# Fitting an antibody to a HicA family toxin

How can one binder suit a surface where charged and oily side chains sit side by side? This site on a type II toxin-antitoxin HicA family toxin mixes arginines with valines along its strands, and aspartate with hydrophobic residues in its helices. Our binder is an antibody Fv with heavy (HC) and light (LC) chains. All structures and outcomes here are computed, with no experiment behind them.

Target: MRLPPELRSITVRELCAALERDGFVLDRQRGSHRVYYNPQDKRRVVIPYHRPGATLPYGTLKGIISDLGWTEEDFKRLKLL

Starting design: VH: QVQLVQSGAEVKKPGSSVKVSCKASGGTFSTRPLSWVRQAPGQGLEWMGWIIPIVGYPNYAQKFQGRVIITADESSNTAYMELNSLKSEDTAVYYCAKDRNRGYHGIYVFTNSGLYIWGQGTMVTVSS VL: DIVLTQTPLSLPVSLGDQASISCRSSQSLLTTKGNNFLHWYLQKPGQSPKLLIYKASNRFSGVPDRFSGSGSGTDFTLKISRVEAEDLGVYFCSQDYNETAITFGAGTKLELK

Numbering runs sequentially along each chain, without an antibody scheme. Each round edits the baseline, the best design so far.

## Round 1

Could you tell me whether changing HC isoleucine 107 to tryptophan improves affinity?

Prediction: No, affinity is about steady, and the baseline stays. In CDR-H3, HC Ile107 rests against target Ile47 and Ile64. Tryptophan also reaches target Val12, Leu15, Pro48 and Leu56, so this hydrophobic patch seems to accept extra bulk without rewarding it.

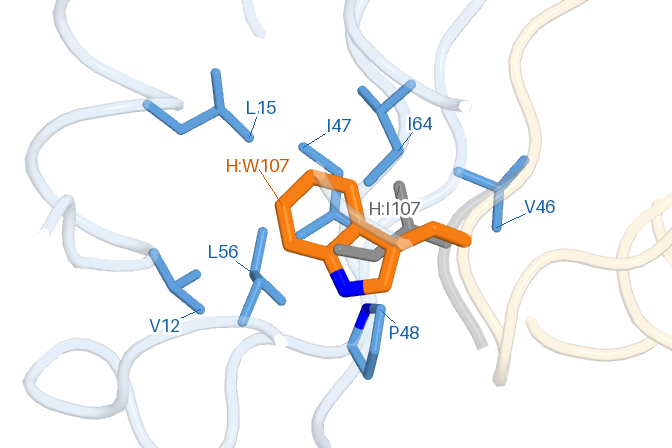
HC isoleucine 107 (gray) to tryptophan (orange), with target residues including Ile47, Pro48 and Ile64 in blue. Only one of the repeated predictions is pictured each time, with dashes for its possible hydrogen bonds; a bond that most other predictions lack is treated as absent in the text.

## Round 2

Does changing HC valine 55 to glutamine and HC valine 109 to glutamine strengthen binding?

Prediction: No, binding appears far weaker, and both edits are dropped. HC Val55 in CDR-H2 contacts target Arg28, His33 and Val35, while HC Val109 in CDR-H3 contacts target Val45, Asp67 and Leu68. The variant cannot be placed reliably. Polar amides may suit these partly oily surfaces poorly, but neither edit can be blamed alone.

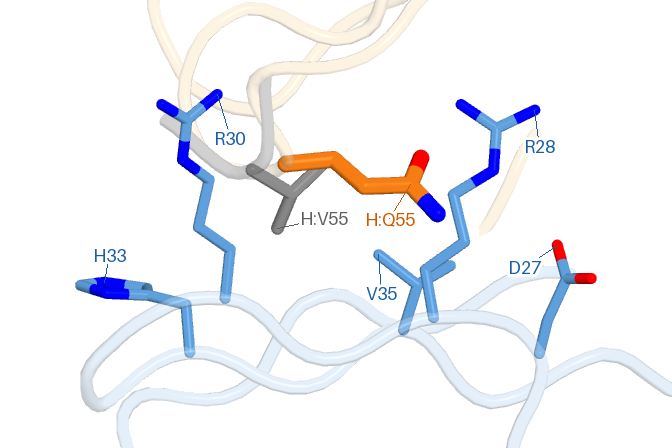
HC valine 55 to glutamine, overlaid on the earlier pose near target Arg28, His33 and Val35.

## Round 3

Is HC proline 58 to alanine, with HC glycine 106 to leucine, worth pursuing?

Prediction: No, the variant binds worse and is set aside. In CDR-H2, alanine loses proline's faint contact with target Arg28. In CDR-H3, leucine only grazes target Val46 and Pro48, as glycine does. Neighboring hydrogen bonds shift from target Arg28 to Asp27 and Arg30. Proline and glycine both influence backbone shape, so altered loop geometry is a possible cause.

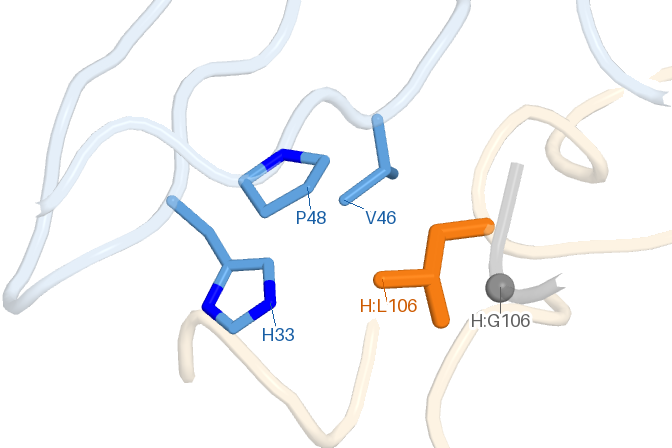
HC glycine 106 to leucine near target Val46 and Pro48, with the old binder overlaid on the new pose.

## Round 4

If you try HC histidine 105 to glycine, what do you anticipate?

Prediction: A large improvement, giving a new baseline. Histidine hydrogen-bonds to target Thr60, whereas glycine merely brushes target Pro48. Elsewhere, HC Tyr57 trades a hydrogen bond to target Arg28 for one to Asp27, and some packing disappears. These contacts do not explain the gain, though glycine may let CDR-H3 settle with less strain.

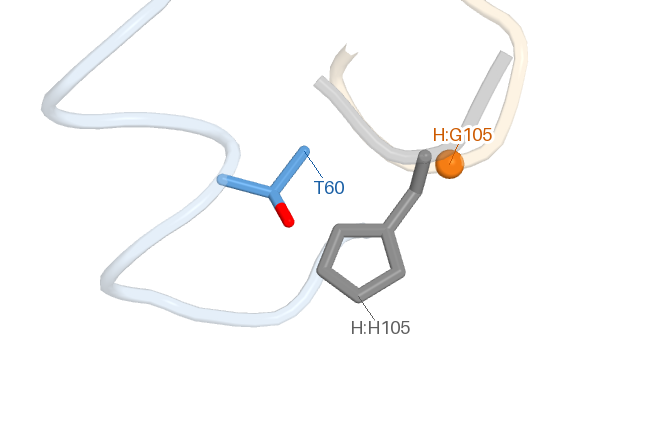
HC histidine 105 to glycine beside target Thr60.

## Round 5

Does HC tyrosine 108 to leucine represent an improvement?

Prediction: No, a regression, so tyrosine stays. Either residue pairs the CDR-H3 backbone with that of target Val46 through a hydrogen bond. HC Ile52 loses its contact with that valine, so the aromatic ring may support the interface indirectly.

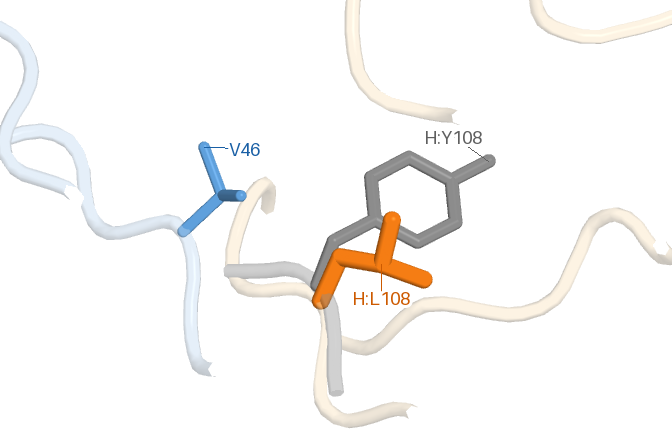
HC tyrosine 108 to leucine beside target Val46.

## Round 6

Claim: changing HC arginine 102 to serine leaves binding about equal to the baseline's. True or false?

Prediction: True, and the baseline is retained. This CDR-H3 arginine forms a salt bridge with target Asp67, which serine scarcely reaches. The bridge seems to add little, perhaps because pairing charges costs them favorable contact with water.

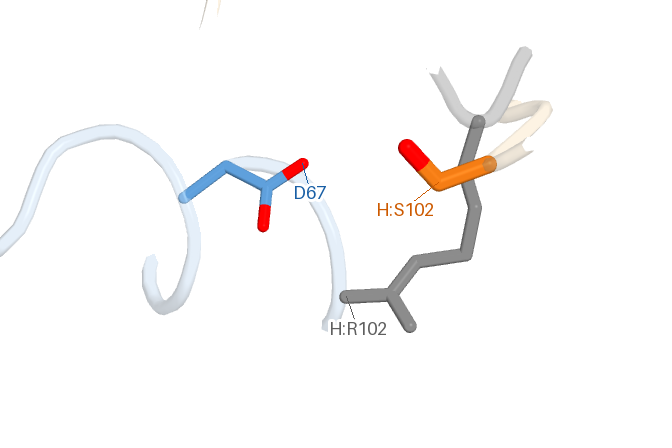
HC arginine 102 to serine beside target Asp67.

## Round 7

Could you say whether LC glutamate 99 to aspartate improves affinity?

Prediction: Yes, affinity improves, and the edit joins the baseline. In CDR-L3, glutamate both lies against target Arg44 and forms a salt bridge with it. Aspartate keeps just the bridge. The shorter side chain may sacrifice less freedom of motion to make the same pairing.

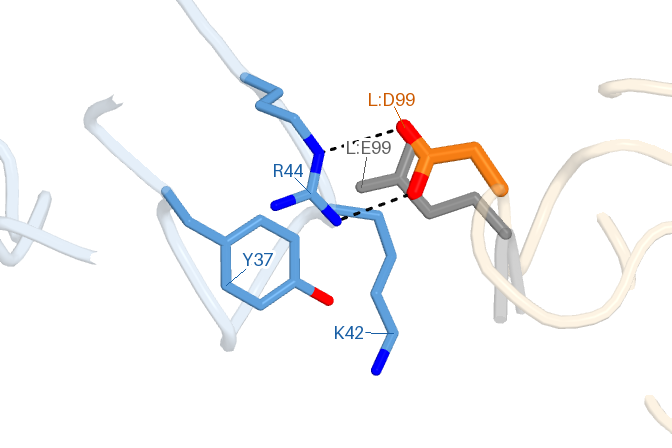
LC glutamate 99 to aspartate near target Tyr37, Lys42 and Arg44.

## Round 8

Does the variant with LC lysine 33 to arginine bind more strongly?

Prediction: No, it appears to bind more weakly, so lysine remains. This CDR-L1 lysine already sits near the positive charge of target Arg43. Arginine presses against both that residue and target Asp41, and the repulsion may outweigh the added contact.

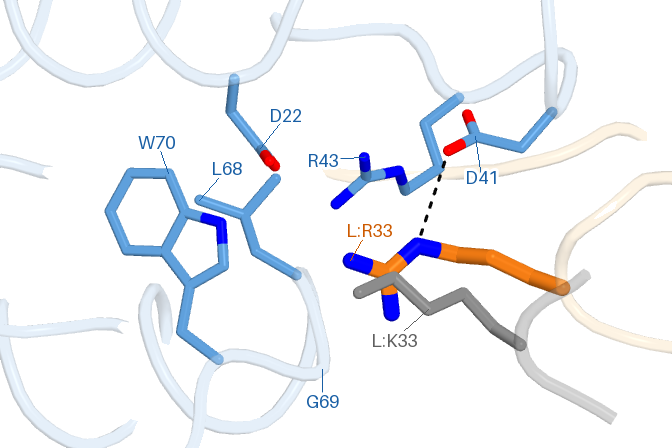
LC lysine 33 to arginine near target Asp41 and Arg43.

## Round 9

Is HC valine 55 to aspartate worth pursuing?

Prediction: No, it binds far worse and is discarded. Aspartate gains a salt bridge with target Arg28 but loses valine's contact with target Val35. Placing a charge by that hydrophobic strand residue probably costs more than the bridge returns.

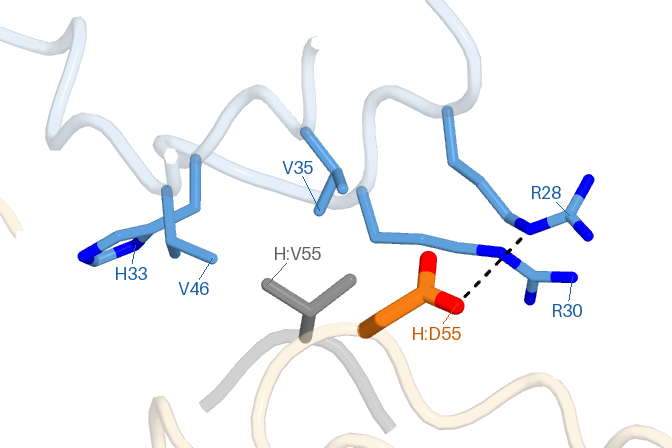
HC valine 55 to aspartate near target Arg28 and Val35.

## Round 10

What would you anticipate from HC tyrosine 108 to leucine, now that LC Asp99 is present?

Prediction: A decline, so tyrosine is kept. The backbone hydrogen bond to target Val46 survives, and neighbors even gain contacts, including HC Val109 with target Ile64. The contacts leave this loss unexplained.

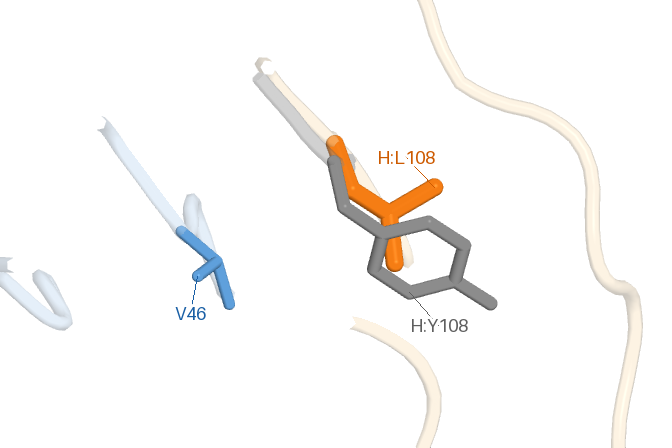
HC tyrosine 108 to leucine next to target Val46.

## Round 11

Is HC isoleucine 107 to valine an improvement?

Prediction: No, a large regression, and the baseline holds. Valine, one carbon smaller, still meets target Ile47 and Ile64 but no longer reaches Pro48. In this baseline it may leave the hydrophobic patch underfilled, which fits the tolerance for tryptophan.

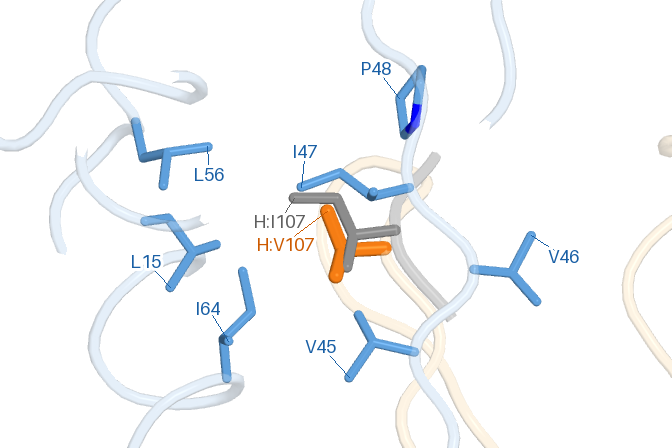
HC isoleucine 107 to valine near target Ile47, Pro48 and Ile64.

## Round 12

Claim: a variant with HC asparagine 101 to arginine and HC tyrosine 104 to lysine binds about as well as the baseline. True or false?

Prediction: False; it binds worse, and neither CDR-H3 edit is kept. HC position 101 makes no lasting target contact either way. HC Tyr104 lies along target Thr60, Gly63, Ile64 and Asp67, hydrogen-bonding to the last, and lysine loses all of this. That is a plausible cause, although the edits are not tested separately.

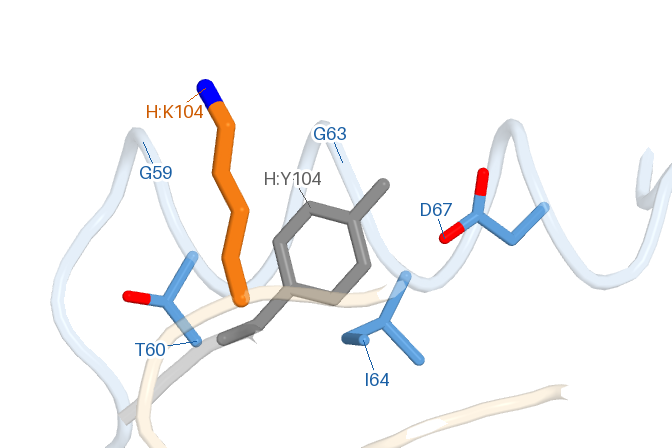
HC tyrosine 104 to lysine near target Thr60, Gly63, Ile64 and Asp67.

## Round 13

Would you tell me whether HC tyrosine 104 to histidine, with HC valine 109 to isoleucine, improves affinity?

Prediction: Yes, affinity improves, and both enter the baseline. Histidine stays on the target helix, keeps the hydrogen bond to Asp67 and adds one to the Gly63 backbone. Isoleucine retains target Val45 and Leu68 while exchanging Asp67 for Ile64, a more natural partner for a hydrocarbon. Backbone hydrogen bonds also appear from HC Pro58 to target Arg28 and from HC Phe110 to target Arg43. Either edit, or both, could be responsible.

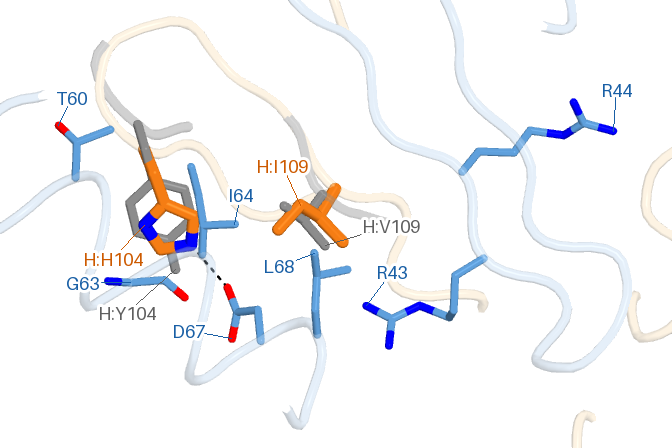
HC tyrosine 104 to histidine and HC valine 109 to isoleucine near target Gly63, Ile64, Asp67 and Leu68.

## Round 14

Does combining HC tyrosine 108 to leucine with LC lysine 33 to arginine strengthen binding?

Prediction: No, binding appears weaker, and the baseline stands. Leucine keeps the backbone bond to target Val46 and adds packing there. Arginine gains a hydrogen bond to the target Gly69 backbone but brings its charge close to target Arg43. The new backbone bonds from HC Pro58 and HC Phe110 vanish. Each edit fares worse alone in earlier rounds, so both may contribute.

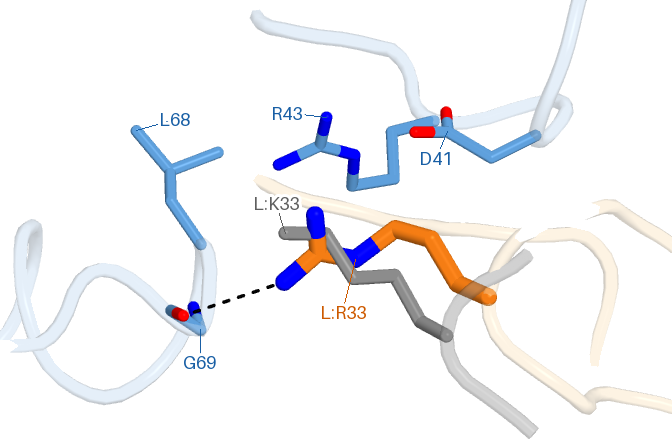
LC lysine 33 to arginine near target Asp41, Arg43 and Gly69.

## Round 15

Is HC isoleucine 107 to valine, with LC lysine 33 to arginine, worth pursuing?

Prediction: Not for binding, which is about unchanged, so neither is adopted. Valine keeps the contacts with target Ile47 and Ile64. Arginine again approaches target Arg43, but hydrogen-bonds to the backbone of target Leu68 and Gly69. Both edits hurt separately on an earlier baseline. Perhaps HC Ile109 now helps fill the hydrophobic patch while arginine's bonds offset the repulsion, but this round cannot separate those effects.

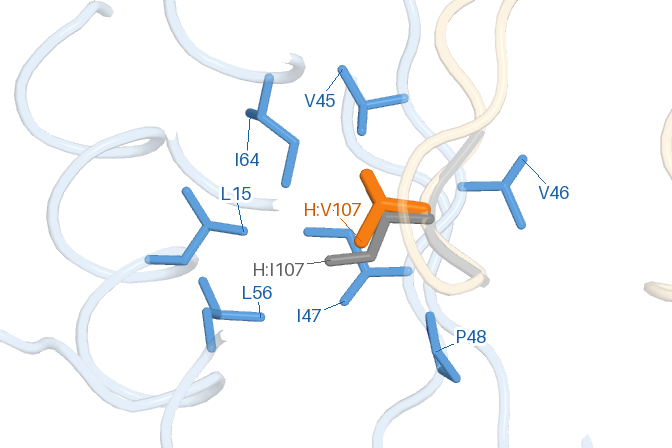
HC isoleucine 107 to valine near target Ile47 and Ile64.

## What this target wants

The best design comes from round 13 and carries HC His104, HC Gly105, HC Ile109 and LC Asp99. It is predicted to bind far better than the start, with a confidently modelled interface.

Final design: VH: QVQLVQSGAEVKKPGSSVKVSCKASGGTFSTRPLSWVRQAPGQGLEWMGWIIPIVGYPNYAQKFQGRVIITADESSNTAYMELNSLKSEDTAVYYCAKDRNRGHGGIYIFTNSGLYIWGQGTMVTVSS VL: DIVLTQTPLSLPVSLGDQASISCRSSQSLLTTKGNNFLHWYLQKPGQSPKLLIYKASNRFSGVPDRFSGSGSGTDFTLKISRVEAEDLGVYFCSQDYNDTAITFGAGTKLELK

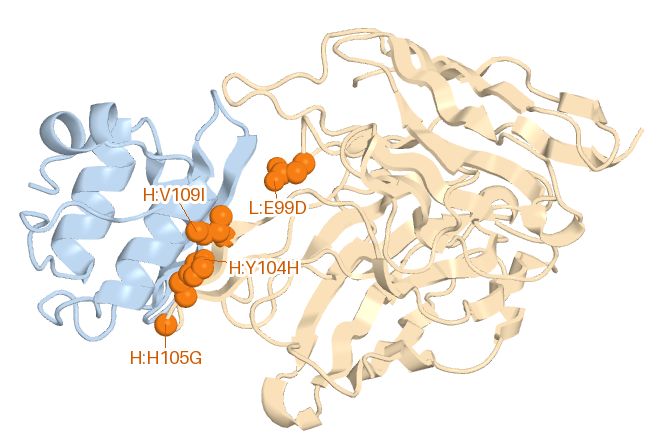
The final complex, with the target pale blue, the binder pale orange and side chains that differ from the start as orange spheres.

The predictions favor a CDR-H3 that pairs its backbone with a target strand, through HC Tyr108 to Val46 and HC Phe110 to Arg44. Around that pairing they favor isoleucine-sized hydrophobic side chains at HC 107 and 109, a hydrogen-bonding ring at HC 104 against the target helix, and glycine at HC 105. On the flanks, they favor nonpolar HC Val55 against target Val35 and a short acid at LC 99 facing target Arg44.

They disfavor aspartate at HC 55 and leucine at HC 108. Valine at HC 107 and arginine at LC 33 are risky, depending on their surroundings. An added salt bridge or extra contact does not by itself ensure stronger predicted binding.